Substitutions in a minibinder directed at a TSP type-1 domain

The target was a TSP type-1 domain of mouse thrombospondin type-1 domain-containing protein 7B.

Target sequence: DLFQWEVSDWHRCLLVPGAQGEPRPRAVECVTAQHGLQHRTVRCLQKLNRTMVSNEICEHFAPQPPTEQACLIPCP

Starting binder sequence: SVIRRIIRAFRSGLRRWRNDPRMLAELIRALITILIDYARQQHRRHPRRYGRYKNEIDRVVRRIERKLRNPDLPLEELKRIFQELARLLMRIFH

Here is the predicted structure of the unmutated complex.
Amino acid sequence: DLFQWEVSDWHRCLLVPGAQGEPRPRAVECVTAQHGLQHRTVRCLQKLNRTMVSNEICEHFAPQPPTEQACLIPCP
Amino acid sequence: SVIRRIIRAFRSGLRRWRNDPRMLAELIRALITILIDYARQQHRRHPRRYGRYKNEIDRVVRRIERKLRNPDLPLEELKRIFQELARLLMRIFH
């Protein structure tokens, strides 16, 4: 009520860097979706005037929403 | 009430950050700002009801805002400012 979490839209799903070292298949040769990660920004706002405060203040009242999640990069 | 929720957040913060004066100071500064914004909002929304308190509130708020310009204000001063403002606003807006 006094403080709330605000999240951005998820950023583009990207392959995990360096995890496999393999080149990404080209779209025409893609047969199955690839596993990746996507990120978003999360910030703590004071609700009344939407000023930003430390995330620890919001964490006191509610768990922080995830800043990353698994995602699939589909074949084109 | 909104003011009672703010006072509960203050008390909750005193328990949570009793050993972290930097976090406690940040919370208290934020709560003072919320009280000021609430008072201005209530006067704007209900000027007939609260207009007689406007000069008193403005005087206290301007003094508090001057003190808050100091980023190194001691934590105990921040607590005193919050409590003073919260008591004033509870008297006026209960």

All structures and binding outcomes described here were computed, and none was measured.

1. The first design made A30D and T33Y in helix 2 of the starting binder, which served as the initial template (the best design so far). A30 had rested against target F3, while T33 had only grazed target Q46 and N49. The pair was strongly disfavored by the calculation and was dropped. No reliable complex emerged. Burying a carboxylate against a phenyl ring was a plausible cause, although the bulky tyrosine may have contributed.

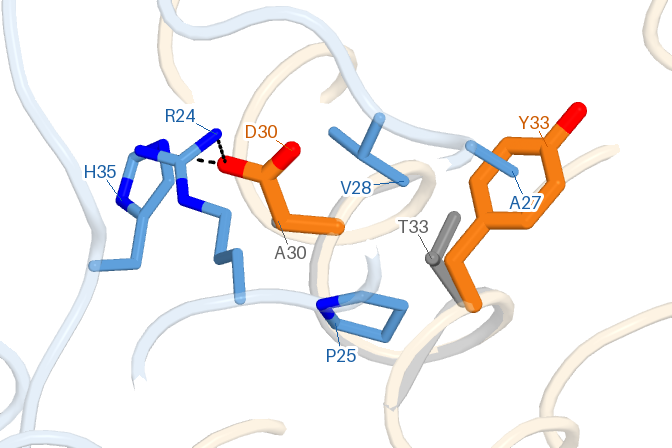
A30D and T33Y, with the template overlaid on the new pose, old side chains in gray, new ones in orange, and target R24, P25, A27, V28 and H35 in blue. Dashes in these pictures mark polar contacts in a single prediction; the text goes by what most predictions agree on, which may be fewer bonds.

2. L27F and T33D also lay in helix 2, where L27 had packed against target F3 and I57, and T33 had brushed target Q46 and N49. This design was predicted to bind better and became the template. F27 kept both of the leucine's partners and also reached target F61. D33 only skimmed target Q46, and binder E26 stopped packing against target S54. The larger ring probably filled the hydrophobic patch more completely, though its effect was not separated from that of T33D.

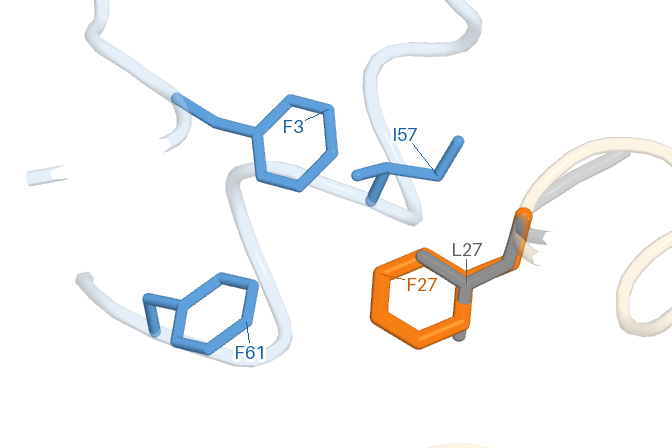
L27F beside target F3, I57 and F61.

3. A30L and L31W enlarged neighboring helix 2 residues that had both touched target F3. By the model, the result was far less likely to bind, and the template was kept. The binder could not be placed with confidence. Since both new side chains were hydrophobic, crowding around target F3 seemed the likeliest explanation.

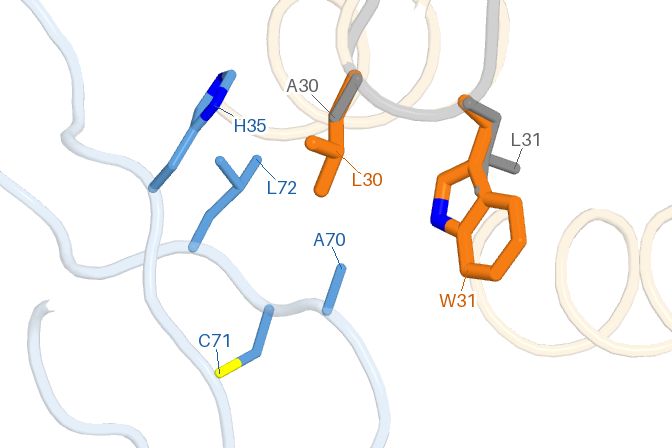
A30L and L31W, with the template overlaid on the new pose and target H35, A70, C71 and L72 drawn.

4. W17V in helix 1 was combined with E26M in helix 2. W17 had lain against target I57 and H60, while E26 had touched target I57 and hydrogen-bonded to the backbone and side chain of target S54. Predicted binding was much worse, so neither substitution was retained. No dependable binding mode was found. Valine offered far less surface than an indole, and methionine could not reproduce the carboxylate's hydrogen bonds, so either loss may have mattered.

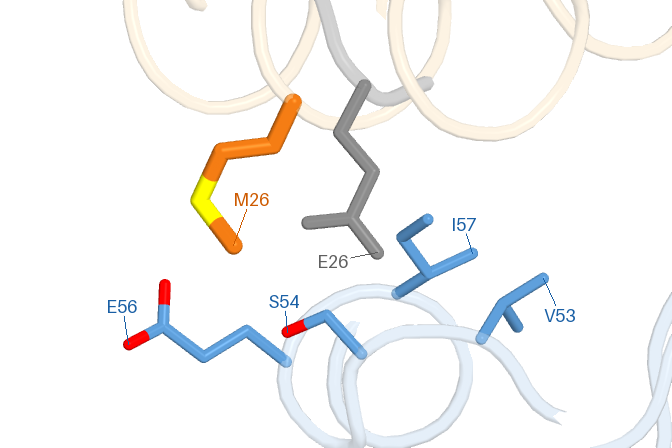
E26M with target V53, S54, E56 and I57.

5. The next design paired S12T in helix 1 with D37Q in helix 2. S12 had hydrogen-bonded to target H60, and D37 had bonded to target N49 while leaning on target L48. The calculation disfavored it, leaving the template unchanged. Both new residues touched the same partners as before, but without hydrogen bonds. Binder F27 also lost target F61, and binder E26 traded its side-chain bond to target S54 and its contact with target I57 for packing on S54. The loss of polar interactions may have explained the decline.

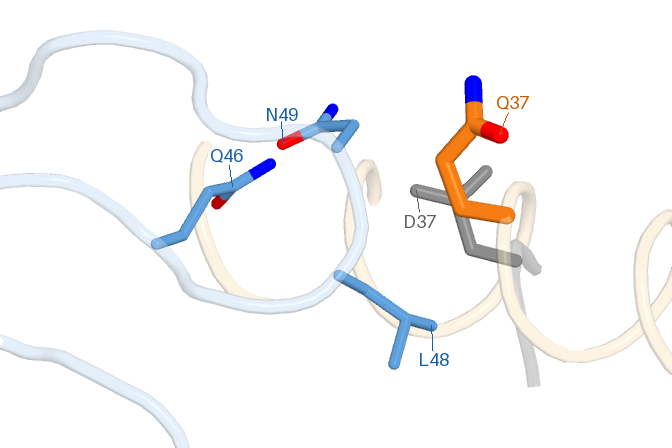
D37Q near target Q46, L48 and N49.

6. F27L restored the starting leucine and was accompanied by L31W. F27 had spanned target F3, I57 and F61, and L31 had met target F3. The design was predicted to bind far worse and was set aside. It gave no trustworthy complex. Because leucine at position 27 had supported an interface in the starting binder, suspicion fell mainly on the large tryptophan, which design 3 had also carried.

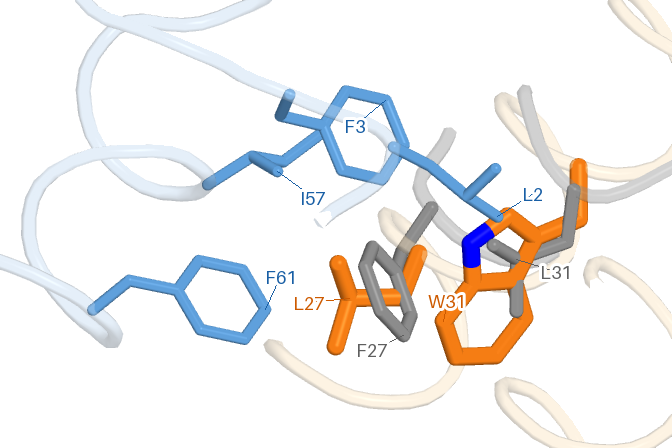
F27L and L31W with target L2, F3, I57 and F61.

7. I34T and D37T placed threonines on successive turns of helix 2. I34 had contacted target L2, F3 and Q46, while D37 had touched target L48 and hydrogen-bonded to target N49. The model rated this design more likely to bind, and both substitutions entered the template. T34 exchanged the isoleucine's packing for a hydrogen bond to target Q46, which also gained a bond to the backbone of binder A30. T37 kept only the contact with target L48. Satisfying the glutamine's amide may have outweighed the lost interactions, but neither threonine was tested alone.

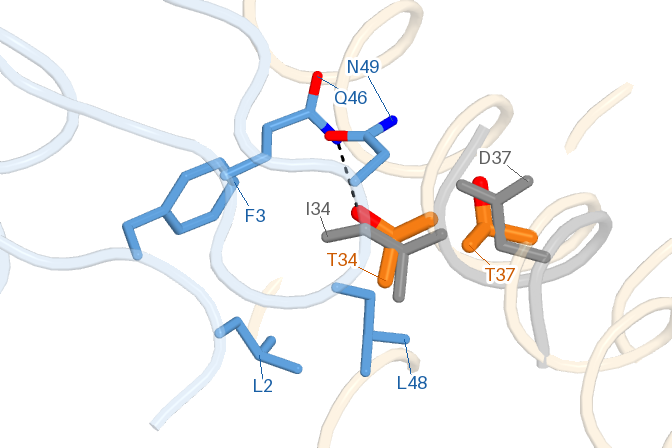
I34T and D37T with target L2, F3, Q46, L48 and N49.

8. W17F was made together with M23I in helix 2. W17 had packed against target I57 and H60, and M23 against target S54, E56 and I57. Binding was predicted to be worse, and the template stood. F17 touched target E56, I57 and H60, whereas I23 reached only E56. Binder E26 gained packing on target V53 and S54, and binder D20 was no longer close to target E56. The branched isoleucine apparently lacked methionine's reach, and the smaller ring at position 17 may have added to the cost.

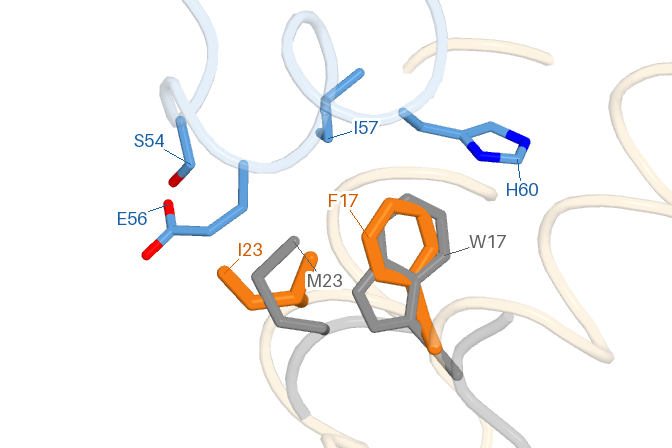
W17F and M23I alongside target S54, E56, I57 and H60.

9. D20L replaced a binder loop aspartate that had sat near the like charge of target E56. The substitution was disfavored by the calculation and was not kept. L20 made no persistent contact with the target. The contacts did not explain this result, since an apparent repulsion had been removed. Aspartate may instead have helped to shape the turn between helices 1 and 2.

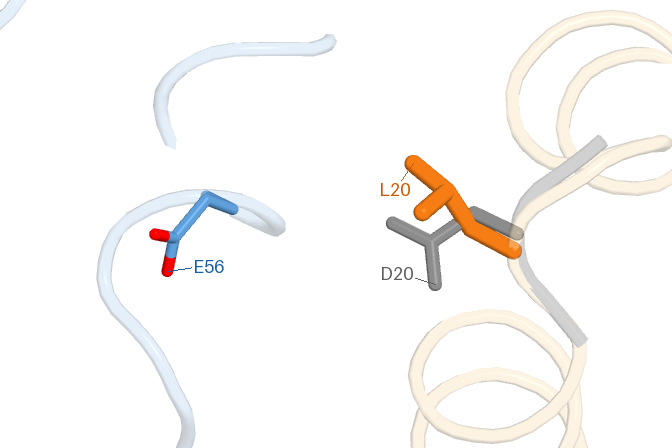
D20L and target E56.

10. R5T shortened a helix 1 residue that had made only glancing contact with target D1 and L2. Predicted binding was essentially unchanged, and the template kept its arginine. T5 packed against target L2, and binder D33 and T37 gained hydrogen bonds to target N49. Binder M23 lost target S54, while binder D20 was no longer near target E56. These shifts presumably either balanced out or counted for little.

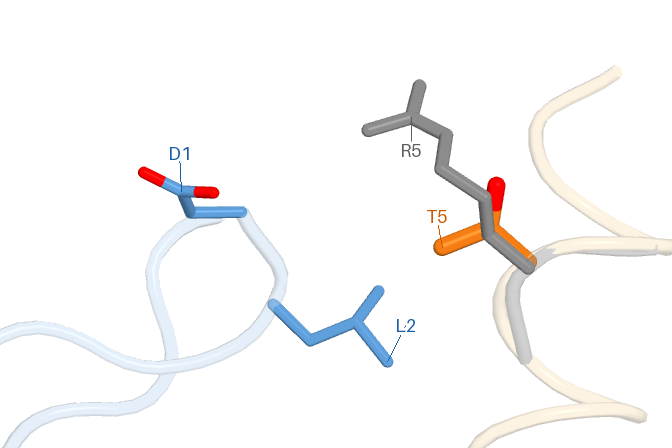
R5T with target D1 and L2.

11. W17H changed only the tryptophan that had rested on target I57 and H60. The design was much less likely to bind, by the model, and was discarded. No convincing pose was obtained. This single substitution isolated the importance of position 17, where the smaller, more polar imidazole probably could not cover the target helix as the indole had.

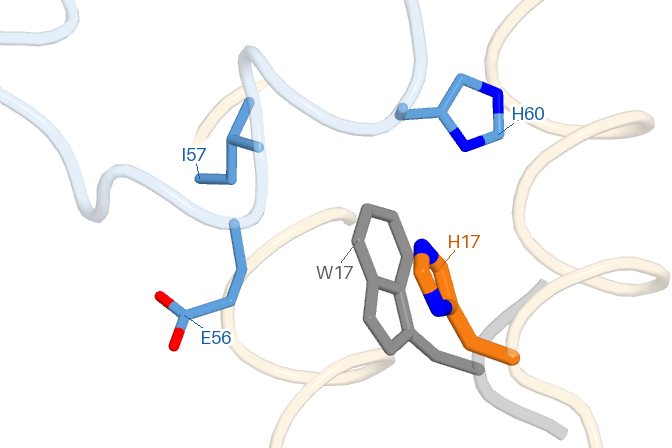
W17H with target E56, I57 and H60.

12. I81L altered a helix 4 residue that had no lasting contact with the target. The calculation neither favored nor disfavored it, and I81 was retained. The leucine likewise stayed off the interface, although binder R5 gained packing against target L2. A neutral result was consistent with a conservative exchange away from the binding surface.

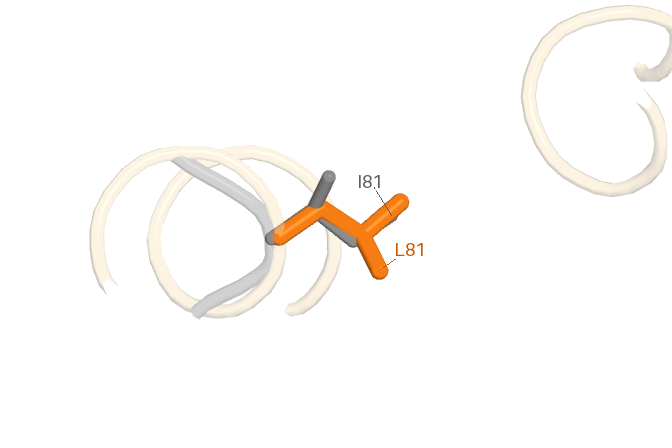
I81L, with no target residue near enough to be drawn.

13. T37D returned the starting aspartate to helix 2, and Q41E added another acid one turn along. T37 had packed against target L48, which Q41 had touched only lightly. The pair was predicted to bind worse and was not adopted. D37 held target L48 and regained the hydrogen bond to target N49, while E41 had no stable partner. Binder R5 even gained a salt bridge with target D1, and binder W17 a contact with target E56. The contacts therefore offered little explanation, though repulsion among binder D33, D37 and E41 was one possibility.

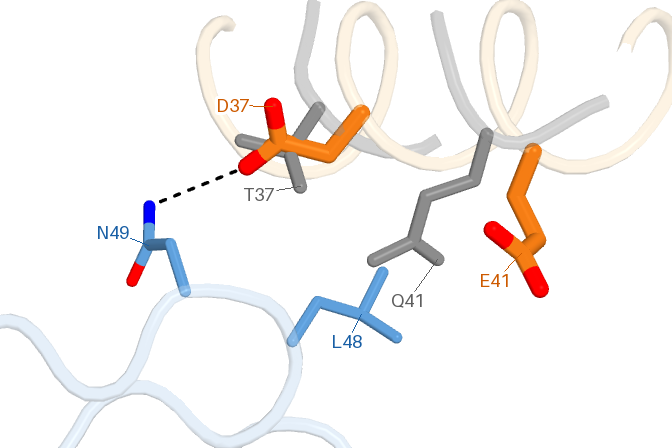
T37D and Q41E near target L48 and N49.

14. G13T and W17L lay one turn apart in helix 1. G13 had just reached target H60, and W17 had covered target I57 and H60. The calculation strongly disfavored the combination, so the template remained. The binder had no well-defined position on the target. Loss of the indole could have sufficed, as design 11 suggested, but a branched side chain in place of glycine might also have crowded target H60.

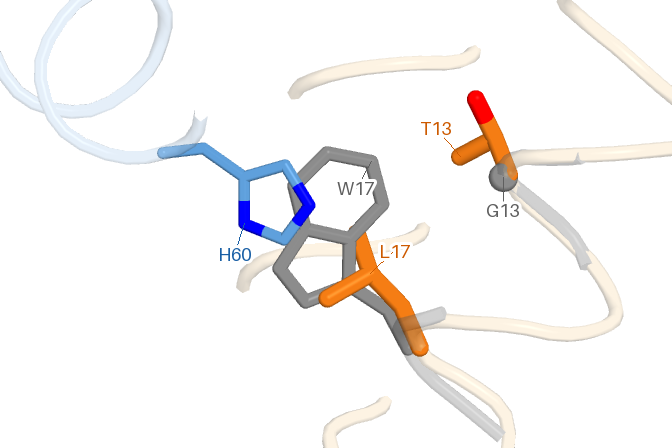
W17L and G13T, with the template overlaid on the new pose and target H60 drawn.

15. W17L was next paired with F27D. The two original rings had shared target I57, with W17 also touching target H60 and F27 touching target F3 and F61. This design was far less likely to bind, by the model, and went no further. No credible interface was produced. It had lost both rings and gained a charge facing a hydrophobic patch, and either substitution could have been responsible.

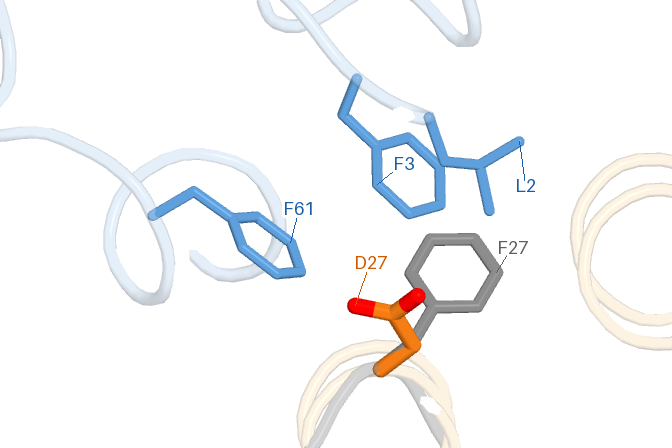
F27D, with the template overlaid on the new pose and target L2, F3 and F61 drawn.

16. M23R and T37K introduced two positive charges into helix 2. M23 had lain across target S54, E56 and I57, and T37 against target L48. Much worse binding was predicted, and neither was carried forward. The complex could not be modelled reliably. Although arginine might have paired with target E56, long charged side chains may have been poorly suited to sites bordered by target I57 and L48.

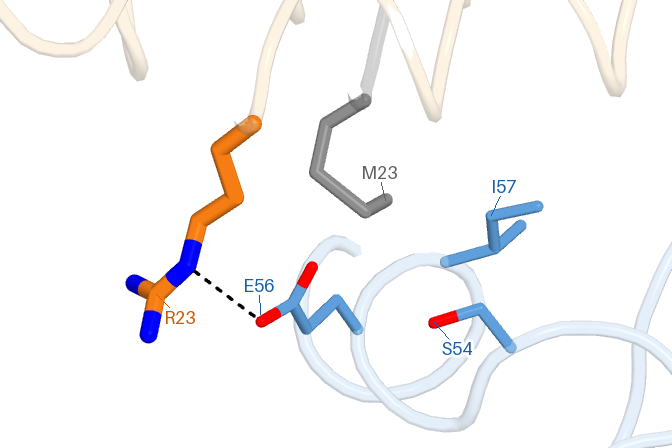
M23R with target S54, E56 and I57.

17. I6A trimmed a helix 1 side chain that had packed against target L2. The substitution was favored by the calculation and joined the template. A6 scarcely reached target L2, but binder R5 now packed against it. Binder T37 gained a hydrogen bond to target N49, while binder E26 lost contact with target I57. The smaller residue may have eased the fit at the target's N-terminal end or stabilized the binder helix. The new contacts were probably not the whole reason, because similar ones had brought no predicted gain in design 10.

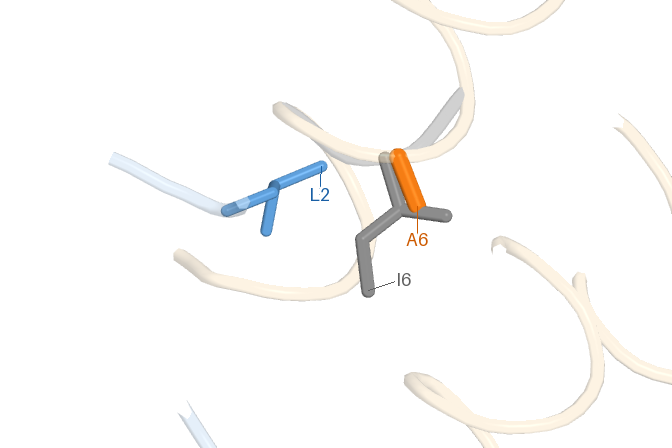
I6A beside target L2.

18. A30N and T37Q put two amides into helix 2. A30 had touched target F3 and hydrogen-bonded through its backbone to target Q46, while T37 had touched target L48 and bonded to target N49. The model judged the design less likely to bind, and the template was kept. N30 packed against target F3 and V53, and Q37 against target L48 and N49, but both hydrogen bonds disappeared, as did one from binder Q41 to the backbone of target L48. Binder E26 gained a bond to target S54 and contact with target I57, and binder D33 a bond to target Q46. The larger side chains may have shifted the helix at a cost these gains did not repay.

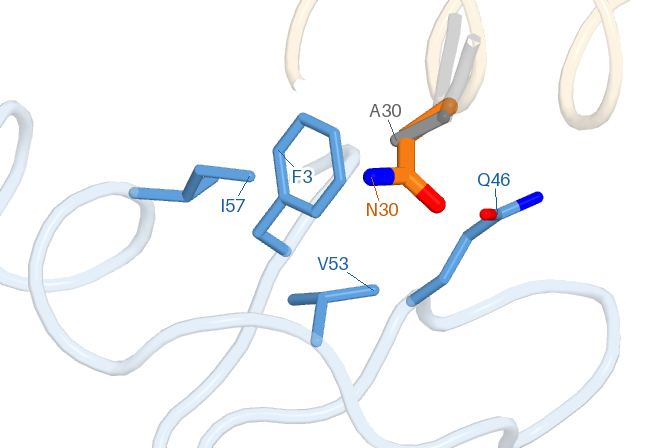
A30N among target F3, Q46, V53 and I57.

19. P71D replaced a binder loop proline that had made no sustained contact with the target. The design was predicted to bind about as well as the template, which was retained. D71 also stayed clear of the target, and binder E26 gained a hydrogen bond to target S54. The loop was probably too remote from the interface to matter much.

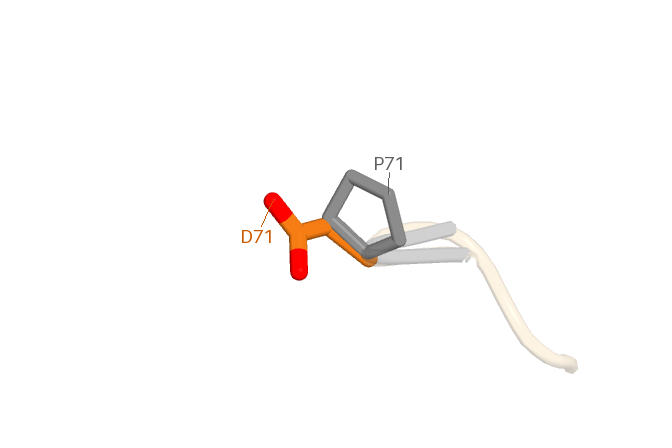
P71D, with no target residue within drawing range.

The best design overall was design 17, which carried I6A, L27F, T33D, I34T and D37T. It was predicted to bind far better than the starting binder, and its interface was modelled with moderate confidence.

Final binder sequence: SVIRRAIRAFRSGLRRWRNDPRMLAEFIRALIDTLITYARQQHRRHPRRYGRYKNEIDRVVRRIERKLRNPDLPLEELKRIFQELARLLMRIFH

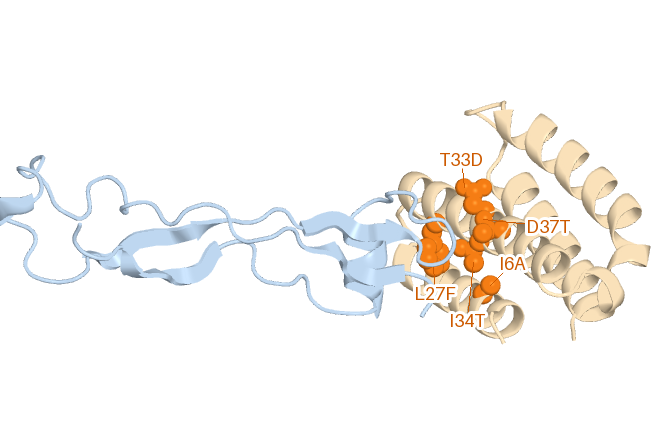
The whole final complex, with the target in pale blue, the binder in pale orange and the side chains that differ from the start as orange spheres.

Taken together, the predictions favored a binder that covered target F3, I57, H60 and F61 with closely fitted, largely nonpolar side chains. Binder position 17 was best served by tryptophan: every design that replaced it was disfavored, and only the one with phenylalanine kept a defined pose. The preferred designs also had an aromatic ring at position 27, a flexible methionine at 23, and alanine and leucine at 30 and 31 against target F3, although the evidence for these came from paired substitutions.

Around this core, the predictions favored mostly compact residues: alanine at binder position 6 near target L2, and threonines at 34 and 37 that could hydrogen-bond to target Q46 and N49. Binder S12, E26 and Q41 supplied further modelled hydrogen bonds, to target H60 and to the backbones of target S54 and L48, respectively. Aspartate was preferred to leucine at position 20 despite the nearby target E56. The calculation disfavored designs with added bulk at binder positions 30 or 31, a charge at 23, 27 or 30, a long side chain at 37, or a smaller residue in place of W17.